User: The target is a Rieske domain-containing protein from Bacillaceae.

Target sequence: MSEMKKLGNIKDLIEGELFTYFVDNSSIAVTKIGESVFAIENLCSHAKCNLDEGLIEEETVVCPCHGAVFDLHTGDPLNPPATKPIKIFQVSISGEELYIKL

Starting nanobody, numbered sequentially: QVQLQESGGGLVQAGGSLRLTCALSERISSFKRLGWFRQPPGKEREFVASLLVLIDYTHYTDSVKGRFTISRDNAENTLYLQMNSLKTEDTAVYYCAAVGRGYYSGGNQYSYWGQGTQVTVSS

Predicted complex (target, then binder):
């Protein structure tokens, strides 16, 4: 079982904006929406596009290249052209500290 | 070496307009995201607006929606904030900021900041 890795402080996040962290050679985009924090792999499964350059709509992310939409809870694609899910990561909050399990 | 410089601040009466300009020392395409923040007197710096460079999508804090517009001019390497229907509550030092295409481990991802320009809205 991999260890939890420290990301940073929740105060560094801006509502509805994706910020990318590099953890153990993984590029991970993180956002907060209300009280929830979501972490996803930053690479769109359809094309080699960075999801942190796309937008957050409700609890989904829209890829900037071809408009693929992924569910932030499950990583599942919600529309073509994507057909494969993206990885999601478990995030935990201790005080104001953010941790991720890879 | 990335430099951001704001201008266009000043004194304006409530209901008036100002346009802030941020000159960037590098091409806008060098950044993932551009933004405006402000620090009201005696308060912490707060988010105002951002622009996703790749898709030209804009995001605003609720208190400025419909009144402020963030925009850019790629040829001039310039970011703008058009502020209309100004209120006394908009009085603050305004900063432009940018997120580079690198990644960060912890901390605020807006790593490049201007010096700030004062906006004062009088009643």
């Amino acid at each position: 079982m991999s260890e939890m890795k420290k990301l940073g402080n929740i105060k560094d996040l801006i509502e509805g904006e994706l910020f990318t962290y590099f953890v153990d050679n993984s590029s991970i985009a993180v956002t907060k929406i209300g009280e929830s924090v979501f972490a996803i792999e930053n690479l769109c499964s359809h094309a080699k596009c960075n999801l942190d350059e796309g937008l957050i709509e409700e609890e989904t992310v829209v890829c900037p290249c071809h408009g693929a939409v992924f569910d932030l809870h499950t990583g599942d694609p919600l529309n073509p052209p994507a057909t494969k899910p993206i990885k999601i990561f478990q995030v935990s909050i201790s005080g104001e500290e953010l941790y991720i399990k890879l | 070496q990335v430099q951001l410089q704001e201008s266009g601040g000043g004194l304006v009466q409530a209901g008036g307009s100002l346009r802030l300009t941020c000159a960037l020392s590098e091409r806008i395409s060098s950044f993932k995201r551009l933004g405006w923040f402000r620090q009201p007197p005696g308060k912490e710096r707060e988010f105002v607006a951002s622009l996703l460079v790749l898709i030209d999508y804009t995001h605003y804090t609720d208190s400025v929606k419909g009144r402020f517009t963030i925009s850019r001019d790629n040829a001039e390497n310039t970011l703008y904030l058009q502020m209309n229907s100004l209120k006394t509550e908009d009085t603050a030092v305004y900063y432009c900021a940018a997120v580079g295409r690198g990644y960060y481990s912890g901390g605020n991802q807006y790593s490049y900041w201007g010096q700030g320009t004062q906006v004062t809205v009088s009643s």

All structures and shifts in binding here are computed predictions, with no measurement to confirm them.

What happens in round one, when the binder changes Leu52 to Arg, Gln109 to Leu and Tyr110 to Arg?

Reply: Predicted affinity falls sharply. Originally, Leu52 rests against target Leu55, Gln109 and Tyr110 meet target Phe19, and Tyr110 also contacts target Ile14 and hydrogen-bonds to Glu17. Arginines may suit these greasy surfaces poorly, but the variant cannot be placed reliably. The starting design remains the current lead.

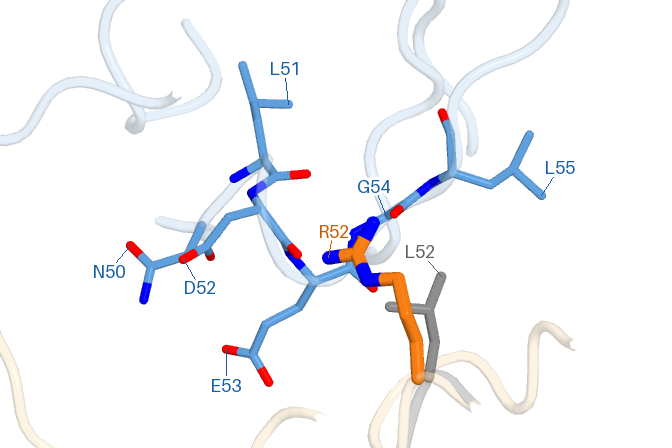
Leu52 to Arg, overlaid on the earlier pose, with the old side chain gray, the new orange and target residues including Leu55 blue. Dashes in these pictures mark polar contacts in a single prediction; the text goes by what most predictions agree on, which may be fewer bonds.

User: What about Leu52 to Glu, Tyr104 to Arg and Asn108 to Ser?

Reply: This is computed to be strongly unfavorable, leaving no dependable pose. Binder Tyr104 and Asn108 only graze the target beforehand. Glutamate at 52 would replace a hydrophobic contact with negative charge near target Asp52 and Glu53, so repulsion is plausible.

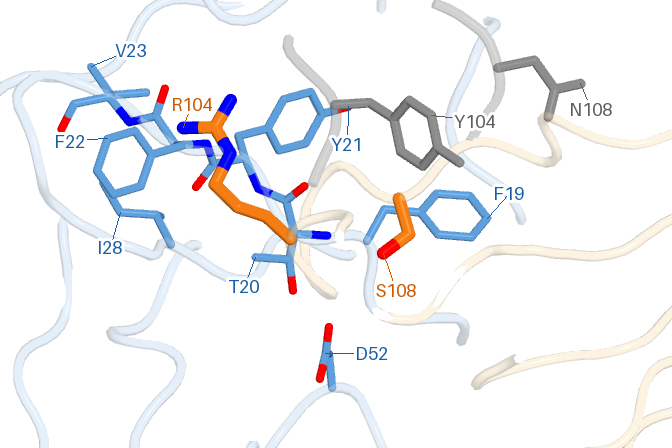
Tyr104 to Arg and Asn108 to Ser, overlaid near target Tyr21 and Phe22.

User: And Gly106 to Val with Tyr110 to Leu?

Reply: Predicted affinity falls steeply, and the binding geometry becomes uncertain. Leucine cannot reproduce Tyr110's hydrogen bond to target Glu17, while valine may crowd the spot where glycine brushes target Leu7, Asp12 and Tyr21.

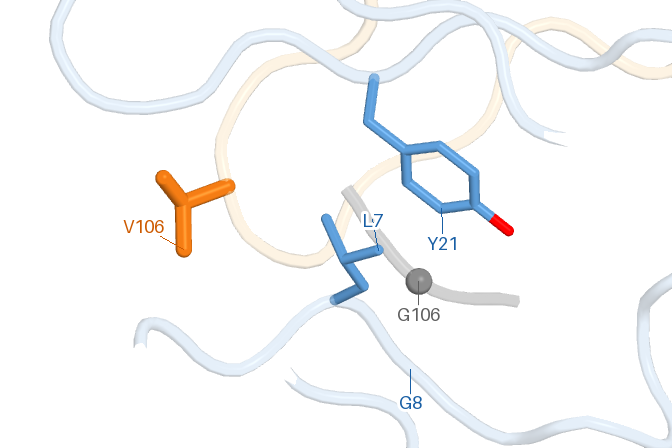
Gly106 to Val, overlaid near target Leu7 and Tyr21.

User: How do Leu52 to Ala, Leu54 to Phe and Ser105 to Arg fare?

Reply: Predicted affinity is about unchanged, so the current lead stays. Ala52 loses target Leu55, Phe54 keeps target Pro64 but loses Glu53, and Arg105 skims target Tyr21 and Phe22. Binder His59 gains packing against target Glu17, possibly offsetting the losses.

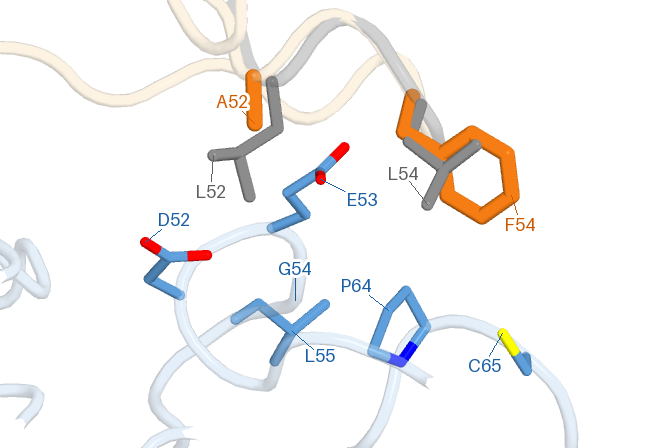
Leu54 to Phe and Leu52 to Ala beside target Leu55 and Pro64.

User: What about Ile55 to Leu and Tyr103 to Ile?

Reply: The pair is computed to be roughly neutral and is not kept. The new leucine retains target Gly54 and Pro64 but loses target Leu55, and Ile103 only grazes target Phe22, where tyrosine sat snugly. Neither weakened contact appears essential.

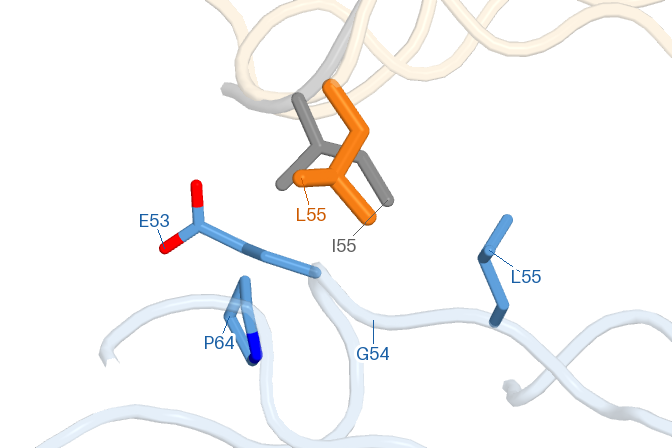
Ile55 to Leu beside target Gly54, Leu55 and Pro64.

User: Round six changes Ser50 to Asn, Arg101 to Ser and Tyr103 to His. What follows?

Reply: A large fall in predicted affinity, with no trustworthy pose. Serine cannot replace Arg101's salt bridge to target Glu53, and the longer asparagine may disturb the hydrogen bond Ser50 makes to target Glu17.

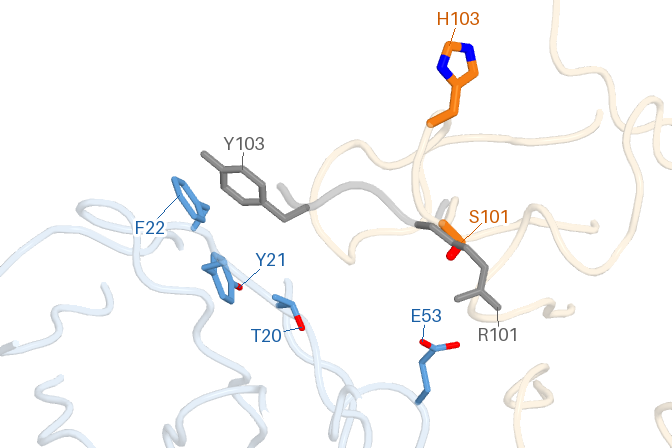
Tyr103 to His and Arg101 to Ser, overlaid near target Phe22 and Glu53.

User: And Tyr57 to Arg with Tyr103 to Thr?

Reply: Predicted affinity rises, and both mutations enter the current lead. In CDR2, Arg57 preserves tyrosine's contact with target Leu55 and adds a salt bridge to target Glu57. Arginine's hydrocarbon stem and charged tip suit that pairing, which probably outweighs Thr103 letting go of target Phe22.

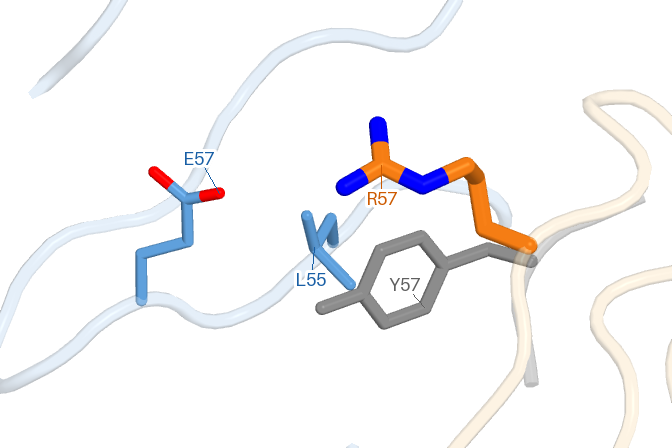
Tyr57 to Arg beside target Leu55 and Glu57.

User: What do Ile55 to Met, Ser105 to Tyr and Gly106 to Pro do?

Reply: They are computed to be favorable, and all three carry forward. Met55 keeps target Gly54, Leu55 and Pro64 and also reaches Val62, suggesting that a longer, flexible chain covers this hydrophobic patch better. Tyr105 brushes target Thr20 and Phe22 instead of Tyr21, and Pro106 gives up glycine's faint contacts. Proline might stiffen CDR3, so the credit cannot be assigned.

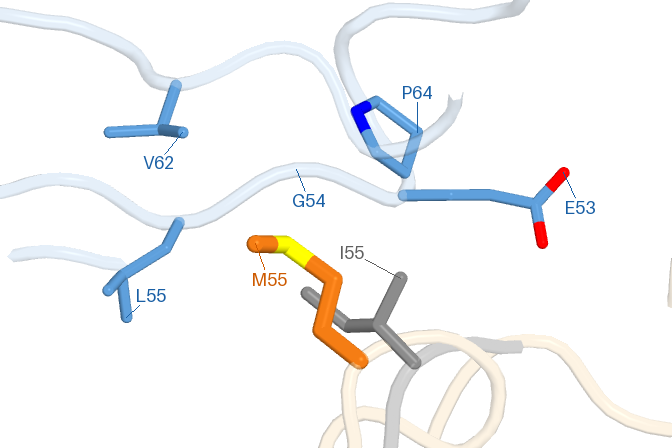
Ile55 to Met beside target Val62 and Pro64.

User: How about Arg33 to Asn and Thr103 to Leu?

Reply: Predicted affinity falls a long way. In CDR1, Arg33 forms a salt bridge with target Glu17 and a hydrogen bond to the target's Leu18 backbone; asparagine manages only a hydrogen bond to Glu17. Binder Lys32 picks up that backbone but loses its bridge to target Asp52. Position 103 sheds only light contacts, so the lost charge pairs are the likelier cause.

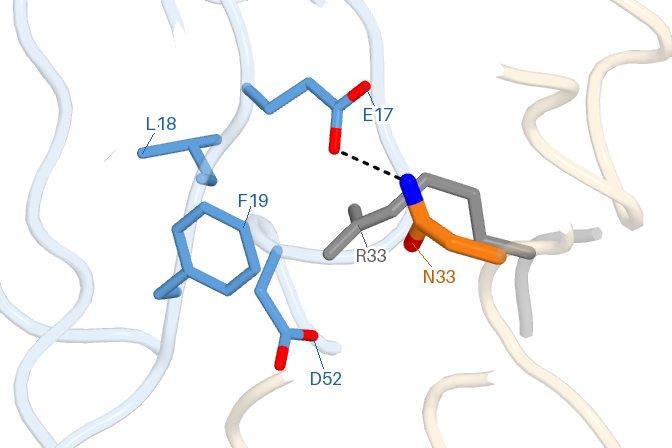
Arg33 to Asn beside target Glu17, Leu18 and Asp52.

User: And Leu52 to Met with Arg101 to His?

Reply: That combination is computed to be highly unfavorable. Met52 shifts from target Leu55 to Glu53, while His101 loses arginine's salt bridge to that glutamate and makes no lasting contact. Binder Lys32 also loses packing against target Asp52. Histidine, shorter and mostly neutral, seems a poor partner for this acidic patch.

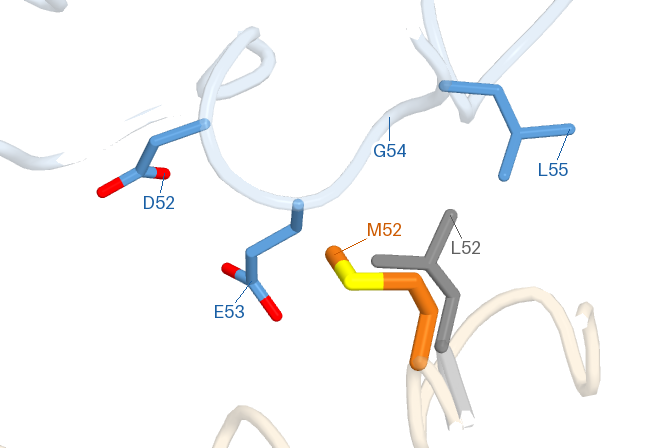
Leu52 to Met beside target Glu53 and Leu55.

User: Round eleven has Lys32 to Gln, Leu52 to Phe and Arg101 to Trp. What is the result?

Reply: Predicted affinity falls heavily, and no convincing pose emerges. The neutral replacements cannot form the salt bridges from Lys32 to target Asp52 and Arg101 to target Glu53. Added aromatic bulk could also interfere.

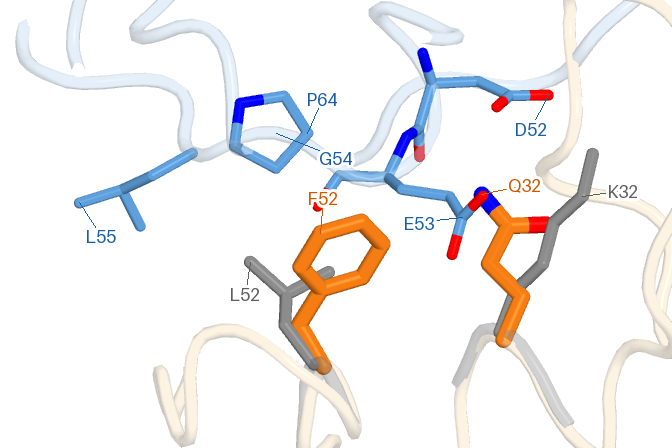
Leu52 to Phe and Lys32 to Gln, overlaid near target Asp52, Glu53 and Leu55.

User: What about Val99 to Ile and Gln109 to Phe?

Reply: Predicted affinity rises, making this the current lead. Ile99 reaches target Phe19, whereas valine has no consistent contact. Phe109 keeps Phe19 and trades glutamine's hydrogen bond to the target's Thr20 backbone for packing against Tyr21. Fuller coverage of these aromatic rings may explain the gain, even though binder Tyr110 loses target Ile14.

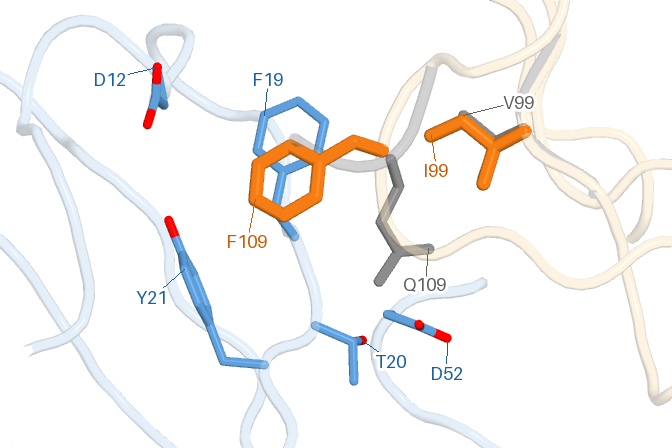
Gln109 to Phe and Val99 to Ile beside target Phe19 and Tyr21.

User: And Lys32 to Tyr with His59 to Tyr?

Reply: These are computed to be very unfavorable, with the binder's placement unresolved. Tyrosine lacks Lys32's charge for target Asp52. His59 nestles against target Gly16 and Glu17, hydrogen-bonding to Glu17 and the Glu15 backbone, an arrangement a larger ring may disrupt.

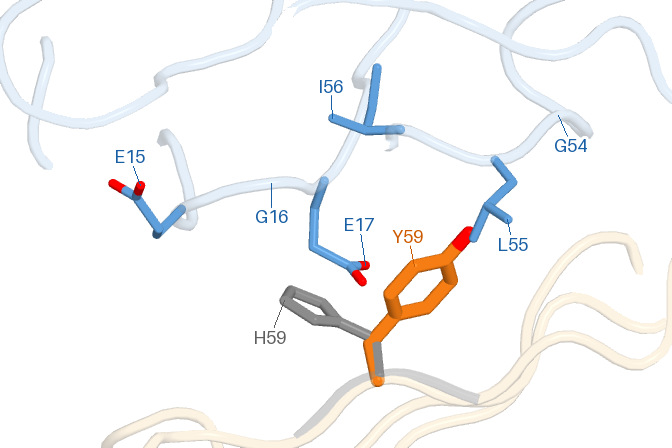
His59 to Tyr, overlaid near target Glu15, Gly16 and Glu17.

User: How do Lys32 to Ala and Arg101 to Ile fare?

Reply: Predicted affinity falls drastically. There is no reliable pose to inspect, but both mutations remove salt-bridging side chains, which suggests that pairing with target Asp52, Glu53 or both matters greatly.

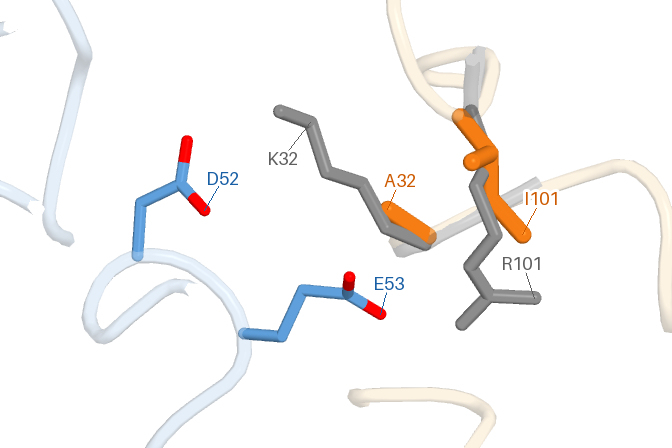
Lys32 to Ala and Arg101 to Ile, overlaid near target Asp52 and Glu53.

User: What happens with Arg33 to Ala and Phe109 to Trp?

Reply: The round is computed to be strongly unfavorable and yields no credible pose. Alanine cannot supply Arg33's bridge to target Glu17 or its hydrogen bonds to the target backbone at Leu18 and Asp52. Tryptophan might also be too bulky beside target Phe19 and Tyr21.

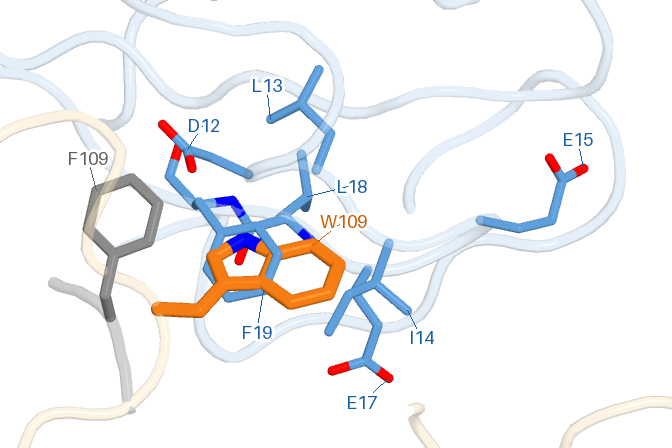
Phe109 to Trp, overlaid near target Ile14 and Phe19.

User: And Lys32 to Arg, Ser50 to Asn and Phe109 to Val?

Reply: Predicted affinity falls far below the current lead's, and the new contacts are uncertain. Arginine keeps the charge facing target Asp52 but changes its shape, asparagine may misalign with target Glu17, and valine offers less surface to target Phe19 and Tyr21. Any could contribute.

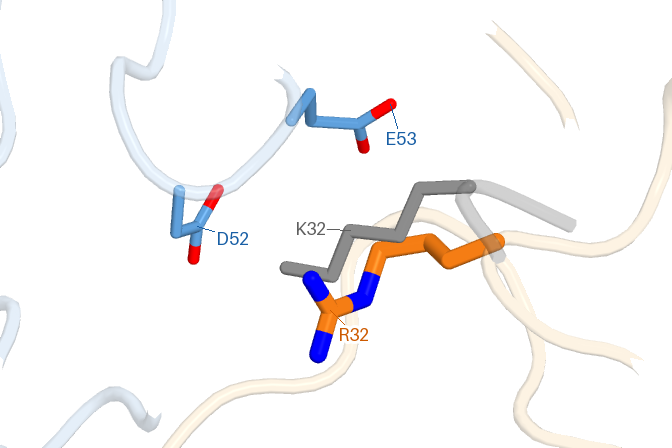
Lys32 to Arg beside target Asp52 and Glu53.

User: Which design comes out best, and what does this target want?

Reply: The round twelve design, whose predicted affinity is far above the start's and whose interface is confidently modelled. It carries Ile55 to Met, Tyr57 to Arg, Val99 to Ile, Tyr103 to Thr, Ser105 to Tyr, Gly106 to Pro and Gln109 to Phe.

Final sequence: QVQLQESGGGLVQAGGSLRLTCALSERISSFKRLGWFRQPPGKEREFVASLLVLMDRTHYTDSVKGRFTISRDNAENTLYLQMNSLKTEDTAVYYCAAIGRGTYYPGNFYSYWGQGTQVTVSS

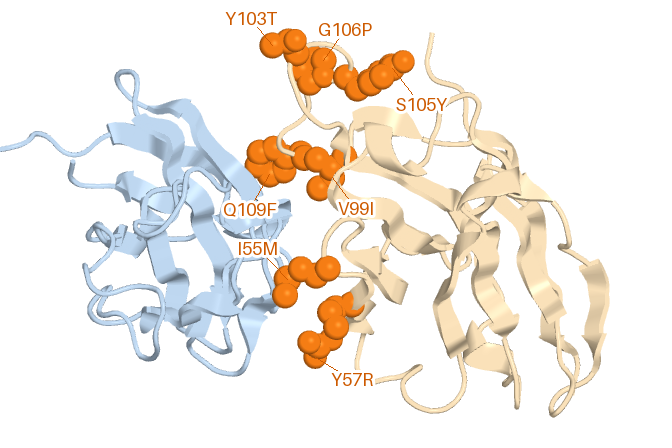
The final complex, with the target pale blue, the binder pale orange and mutated side chains as orange spheres.

The predictions favor positive charges facing the target's acids: binder Lys32 with Asp52, Arg33 with Glu17, Arg101 with Glu53 and Arg57 with Glu57. They also favor keeping binder Ser50, His59 and Tyr110 as hydrogen-bond partners for target Glu17.

Hydrophobic side chains complete the modelled interface: binder Met55 on target Leu55, Val62 and Pro64, binder Ile99 and Phe109 on the target's Phe19 region, and framework Phe37 and Phe47 on target Ile14. Binder positions 103 and 105 appear more forgiving.

The predictions argue against neutralizing binder positions 32, 33 or 101, replacing the partners of target Glu17, or putting charged or larger residues at binder position 52. Because every round combines mutations, these individual preferences remain inferences.